The target is 2-amino-4-hydroxy-6-hydroxymethyldihydropteridine diphosphokinase from Chloroflexota.

Target sequence: MIKKESHCAYIGLGSNQGKREFHLAKAIEKISCICNITGRSSLYVSEPWMVDNNHGDYLNMVLRIETDVNPIDLWKRLTEIEIELGRSEKGLKKPRKIDIDILIYGDMVIDSNSLTIPHDQMHLRPFVMVPMAEIAPRLKHPQIGLSMMDLSKKLPYSRLRKLKANL

Starting minibinder sequence: NKRLRRRYRKLQKKYKKAYKVYRKAKRAYRKMKRKFLKAARKNPNSAETKRLSKMLKKLRKRYFKYFRKVVDLEFEMLQVAAKMKQ

All structures and binding effects described here are predicted by computation, and none has been measured in the laboratory.

The first variant makes two replacements in the binder's second helix, F75Y and Q79V. Judged against the starting design, our baseline, they confer no real change in predicted binding. The binder's Phe75 rests against the target's His123, Leu151, Lys154 and Leu155. Tyrosine keeps these contacts and adds a hydrogen bond to the His123 backbone. Meanwhile, valine gives up Gln79's hydrogen bond to the backbone of target Lys154 and only grazes Pro156. The effects may cancel, or both may be small. The baseline stays.

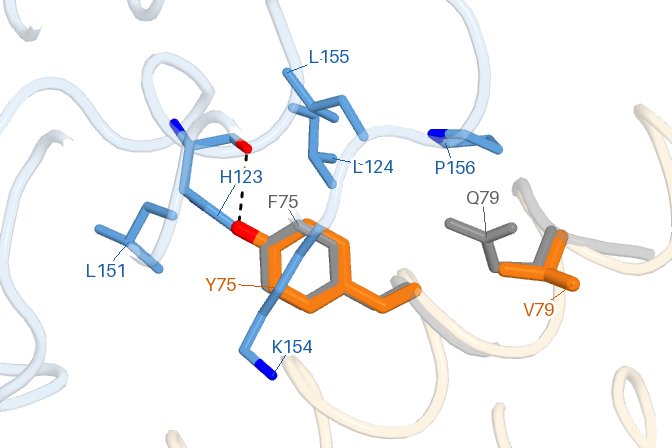
F75Y and Q79V near target His123, Lys154 and Pro156, with old side chains gray, new ones orange and target residues blue. Throughout, dashed lines are the polar contacts of just the one model drawn; the text follows the consensus of the predictions, so the two can differ.

The F75Q, Q79W variant is expected to lose affinity. Gln75 also hydrogen-bonds to the target's His123 backbone and still touches Lys154, but it leaves Leu151 and Leu155. Trp79 trades the Lys154 hydrogen bond for contact with target Leu155 and Pro156, and binder Leu78 now reaches target Leu124. The new packing probably cannot make up for removing a ring from a largely hydrophobic patch.

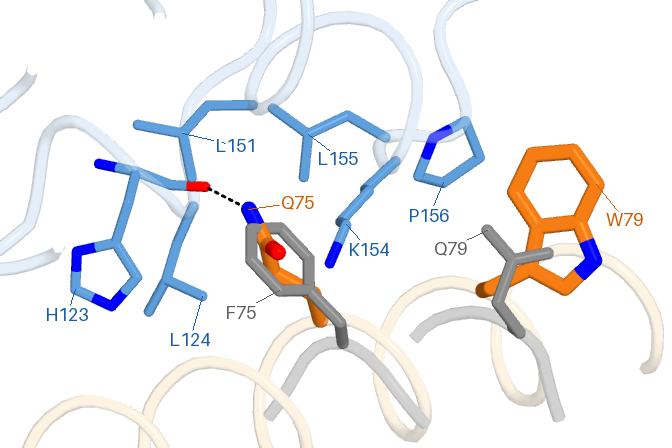
F75Q and Q79W beside target His123, Leu151, Leu155 and Pro156.

I read the prediction for Y29R, E74Q, F75A and L78N as a large loss for binding. No reliable complex emerges, so only the old contacts can guide us. Alanine removes the Phe75 ring, and asparagine puts a polar group where Leu78 meets target Pro156. The binder's Glu74 hydrogen-bonds to target His123 and touches Leu124, while Tyr29, in the first helix, has no lasting contact. Lost hydrophobic surface is a plausible cause.

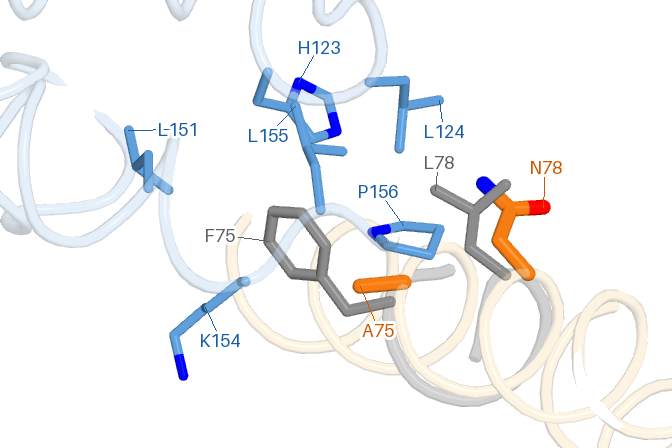
F75A and L78N overlaid on the baseline pose, near target Leu151, Leu155 and Pro156.

With R60L, F64L, R68I and F75W, the binder is predicted to grip the target far worse, and its placement becomes uncertain. In the baseline, Arg60 brushes target Val109, Phe64 lies against Val109 and Gln143, and Arg68 hydrogen-bonds to the Ile144 backbone. An isoleucine side chain cannot make that bond, and tryptophan may be too bulky for the space Phe75 fills.

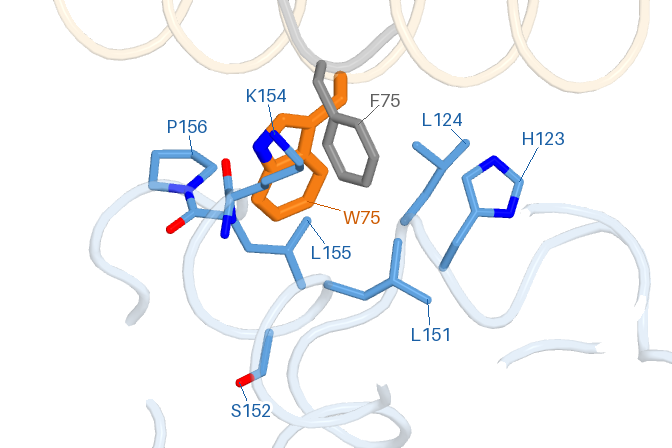
F75W overlaid on the baseline pose, among target His123, Leu151, Lys154 and Leu155.

Against the baseline, F64K and E74K confer sharply diminished predicted binding, with no dependable pose. Both add positive charge to a binder already rich in lysine and arginine. One puts that charge where a ring covers target Val109, and the other removes the hydrogen-bond acceptor facing target His123. Either could be responsible.

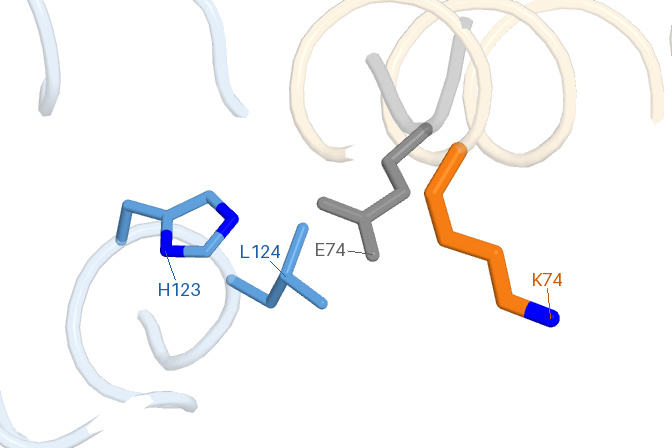
E74K overlaid on the baseline pose, next to target His123 and Leu124.

The K26Q, R30L, Y63I, R68M variant is expected to lose much of its affinity. The model cannot place it with confidence. From the binder's first helix, Lys26 contacts target Asp111 and Arg30 skims the same loop. From the second, Tyr63 hydrogen-bonds to Asp111 and Gln143. Removing both positive charges near the aspartate, along with the hydrogen-bonding groups of Tyr63 and Arg68, may leave too little polar support.

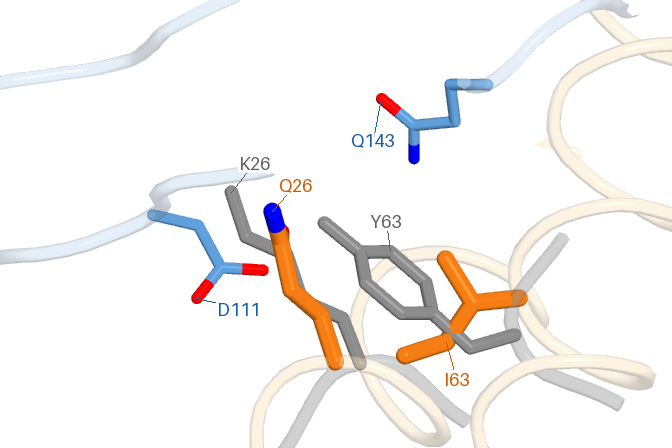
Y63I and K26Q overlaid on the baseline pose, near target Asp111 and Gln143.

As modelled, E74D with F75V is a heavy loss for binding. Neither residue has contacts we can trust. Aspartate keeps the charge of Glu74 but is one carbon shorter, so it may not reach target His123. Valine is hydrophobic but probably too small to span His123 and the target's Leu151 and Leu155. A similar chemical class does not guarantee a similar reach.

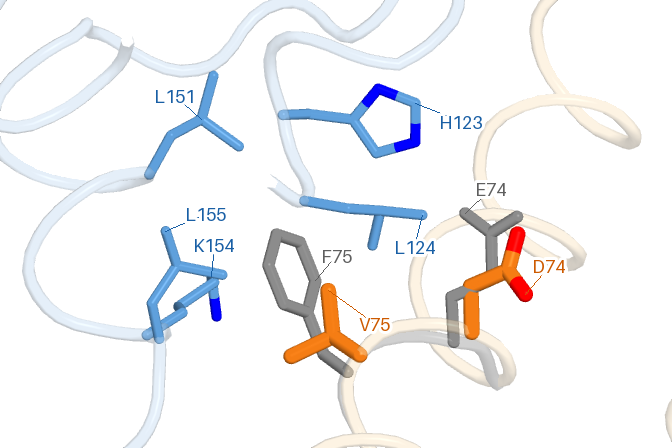
F75V and E74D facing target His123, Leu124, Leu151 and Leu155.

With Y63K, F64V, F67D and Q79D, the predicted grip is much worse. The binder adopts a different pose, in which Lys63 and Asp79 have no stable partners. Val64 moves to target Asp120. Position 67, where phenylalanine lay against target Gln143 and Ile144, now touches Gln121 and forms a salt bridge with Arg125. Stripping these neighboring rings probably undoes the original fit, and the new salt bridge does not rescue it.

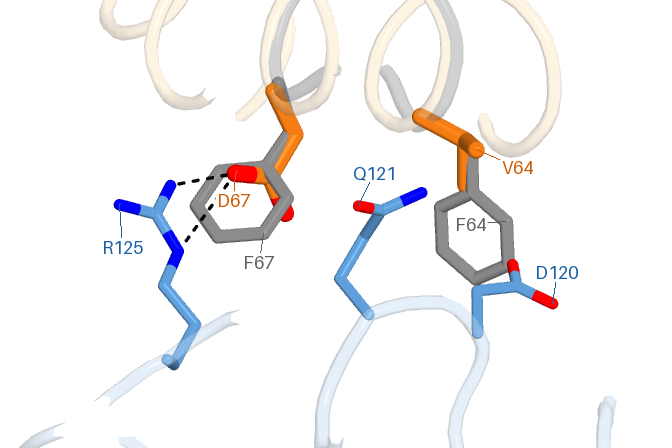
F67D and F64V near target Asp120, Gln121 and Arg125, with the old binder overlaid on the new pose.

Relative to the baseline, R60K and V71K greatly reduce computed binding and leave the pose unresolved. R60K is a mild exchange at the edge of the interface. The binder's Val71, however, sits between target His123 and Ile144, where a long, charged lysine would be hard to accommodate. That makes V71K the likelier cause.

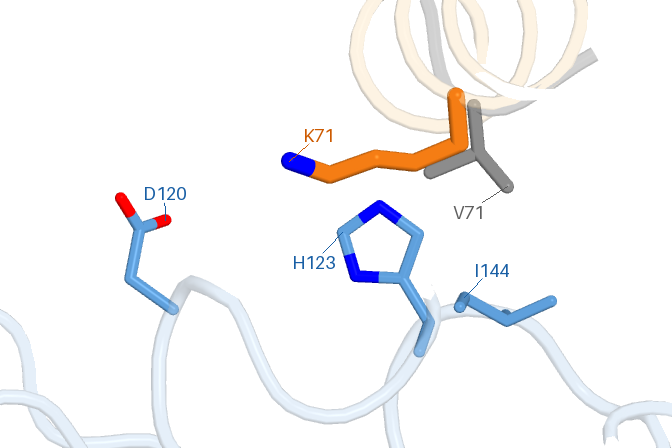
V71K beside target Asp120, His123 and Ile144.

The F64M, E74Y variant is predicted to lose a great deal of affinity. No convincing arrangement is found. Methionine offers target Val109 and Gln143 a flexible chain in place of a flat ring, while tyrosine brings a bulky ring to the spot where Glu74 bonds to target His123. Crowding there is possible, but the two effects cannot be separated.

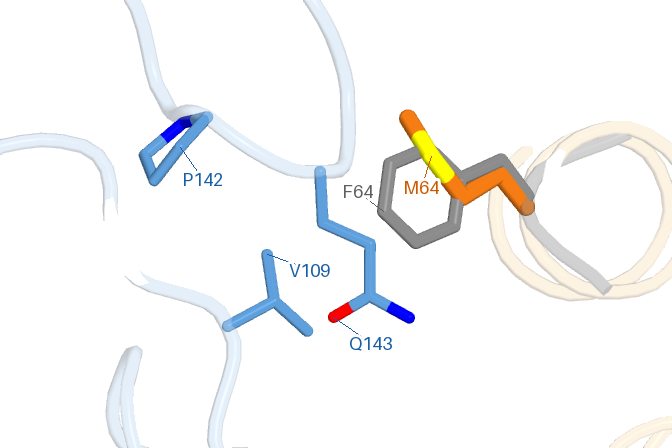
F64M overlaid on the baseline pose, near target Val109, Pro142 and Gln143.

To my eye, R60Y, F67P, V71S and L78V add up to a severe predicted loss, with no trustworthy complex. Proline lacks the backbone NH that a helix needs, so at position 67 it may bend the binder's main contact helix. Serine and valine also shrink the side chains that meet target Ile144 and Pro156, respectively.

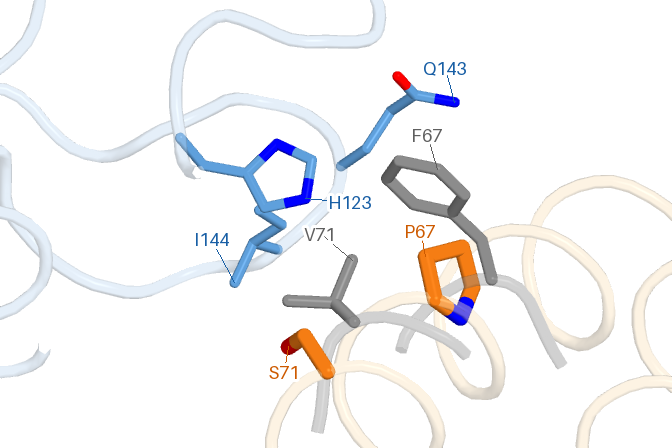
V71S and F67P facing target His123, Gln143 and Ile144.

With F64Y, E74P, F75L and L78F, the modelled binder holds the target far less well and finds no clear position. Three replacements keep a broadly hydrophobic character while changing shape. The fourth puts proline into the second helix and removes the hydrogen bond to target His123, which could mask whatever the others do.

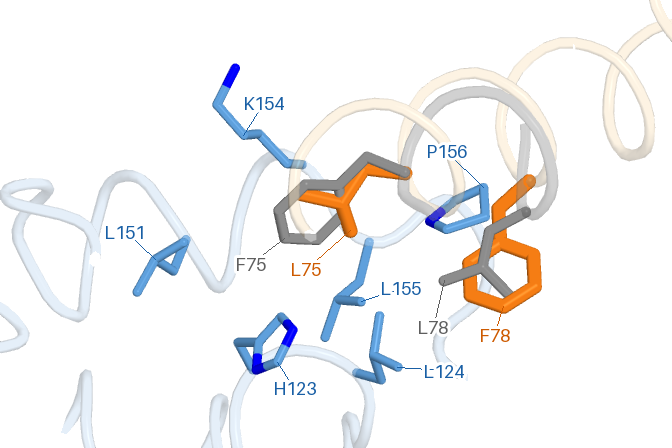
F75L and L78F near target His123, Leu124, Leu155 and Pro156.

Compared with the baseline, F67M and A82G confer much weaker predicted binding. Met67 still lies against target Gln143 and Ile144, as the phenylalanine does, while Gly82 loses alanine's contact with target Pro156. Glycine may also loosen the end of the helix, but the contacts alone do not explain so large a drop.

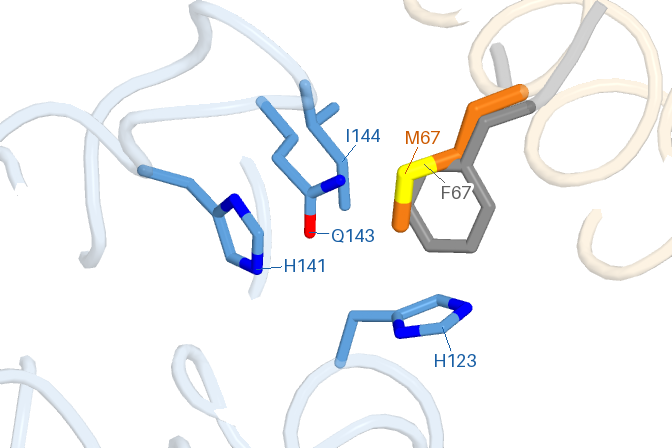
F67M beside target His123, His141, Gln143 and Ile144.

The K26Y, K33L, R68I, F75W variant is expected to give up much of its affinity, and its pose is unreliable. Tyrosine removes the positive charge beside target Asp111, whereas binder Lys33 has no regular contact to lose. R68I and F75W have now appeared together in two large predicted losses, which casts suspicion on the pair without singling out either.

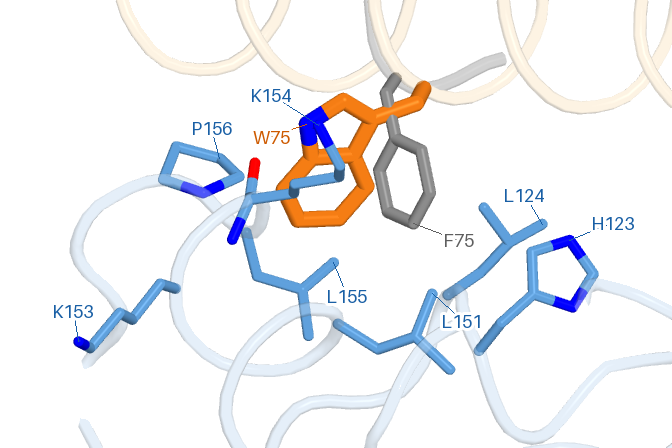
F75W overlaid on the baseline pose, near target His123, Leu151, Lys154 and Leu155.

My reading of R60S, F67L, V71T and F75I is a major loss in computed binding. The model settles on no credible complex. Threonine puts a hydroxyl where Val71 meets target Ile144, and isoleucine replaces the broad Phe75 ring with a compact, branched group. Either might spoil the packing around target His123, and the effects of R60S and F67L remain hidden.

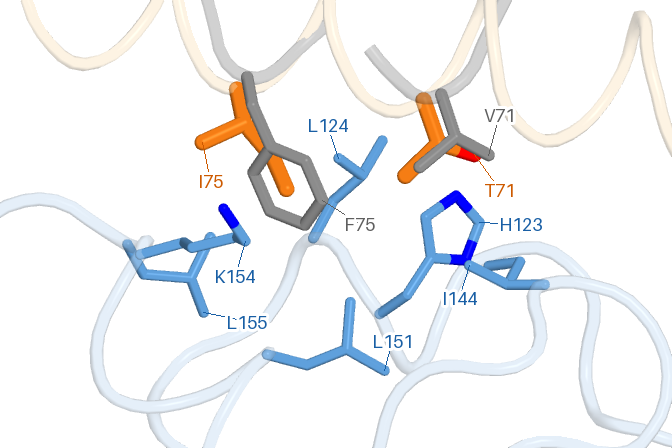
F75I and V71T facing target His123, Ile144, Leu151 and Leu155.

With E74Q and Q79H, the binder is predicted to grip the target better. Gln74 keeps the hydrogen bond to target His123 and the contact with Leu124, so this position does not need a negative charge. His79 keeps the bond to the target's Lys154 backbone and also rests on Pro156, while binder Leu78 gains contact with Leu124. Adding packing while preserving hydrogen bonds may explain the gain, though neither replacement is tested alone. The earlier loss involving E74Q probably came from its companions. This variant becomes the baseline.

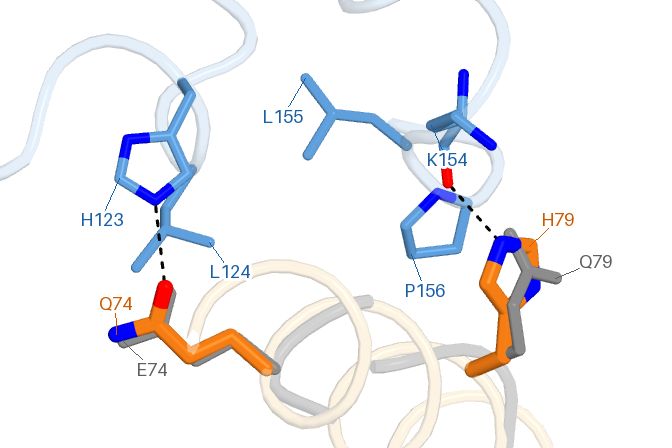
Q79H and E74Q beside target His123, Leu124, Lys154 and Pro156.

Judged against this new baseline, K26G, Y63W, F64N and F67L confer improved predicted binding. Gly26 gives up the salt bridge that Lys26 makes with target Asp111. Trp63 exchanges tyrosine's hydrogen bonds to Asp111 and Gln143 for packing against Val109 and Asp111. Asn64 leaves Val109 but hydrogen-bonds to Gln143, so positions 63 and 64 appear to swap jobs. Leu67 maintains contact with target Gln143 and Ile144, and binder Arg60 settles onto Val109. The gain belongs to the set, and all four replacements are kept.

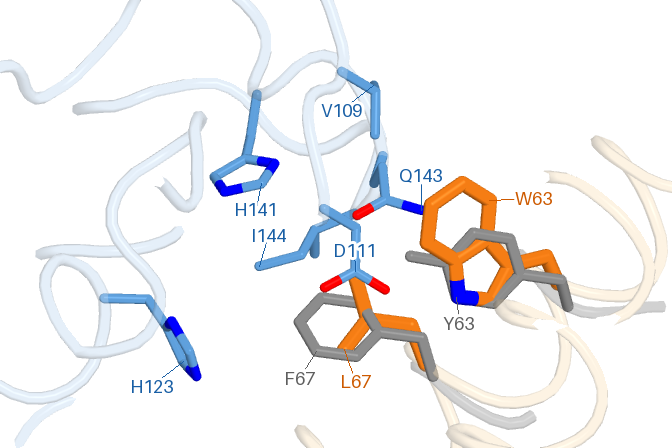
Y63W and F67L near target Val109, Asp111, Gln143 and Ile144.

The best design overall therefore carries K26G, Y63W, F64N, F67L, E74Q and Q79H. It is predicted to bind better than the starting design, through a confidently modelled interface in which binder Arg23 forms a salt bridge with target Asp111.

Final sequence: NKRLRRRYRKLQKKYKKAYKVYRKAGRAYRKMKRKFLKAARKNPNSAETKRLSKMLKKLRKRWNKYLRKVVDLQFEMLHVAAKMKQ

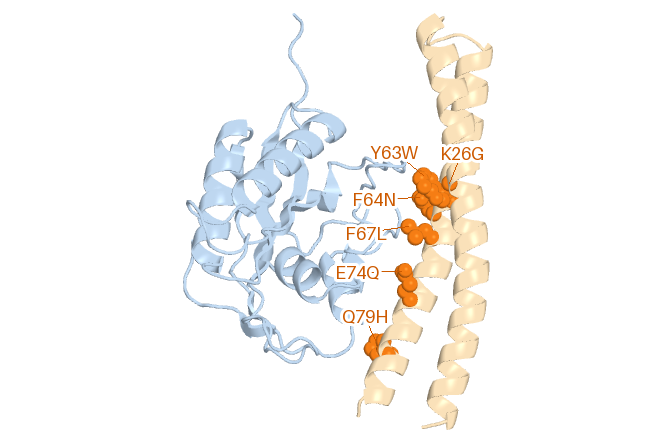
The final complex, with the target pale blue, the binder pale orange and side chains that differ from the start shown as orange spheres.

The predictions favor an unbroken second helix with a hydrophobic center. Binder position 75 suits phenylalanine, or apparently tyrosine, against target His123, Leu151, Lys154 and Leu155. Position 71 suits a compact nonpolar residue such as valine between His123 and Ile144, and position 67 can use leucine or phenylalanine against Gln143 and Ile144. Leu78 and Ala82 complete the binder's packing around target Pro156.

Around this center, the models favor well-placed polar groups: glutamine or glutamate at 74 for target His123, and histidine or glutamine at 79 for the Lys154 backbone. At the other end, binder positions 63 and 64 do best as a pair that covers target Val109 and hydrogen-bonds to Gln143, with a positive residue nearby for Asp111.

The changes to avoid, each seen only in combination with others, are proline or glycine in the contact helix, charges at 67 or 71, a nonaromatic residue or tryptophan at 75, and residues at 74 that depart from the length and hydrogen-bonding ability of glutamate and glutamine.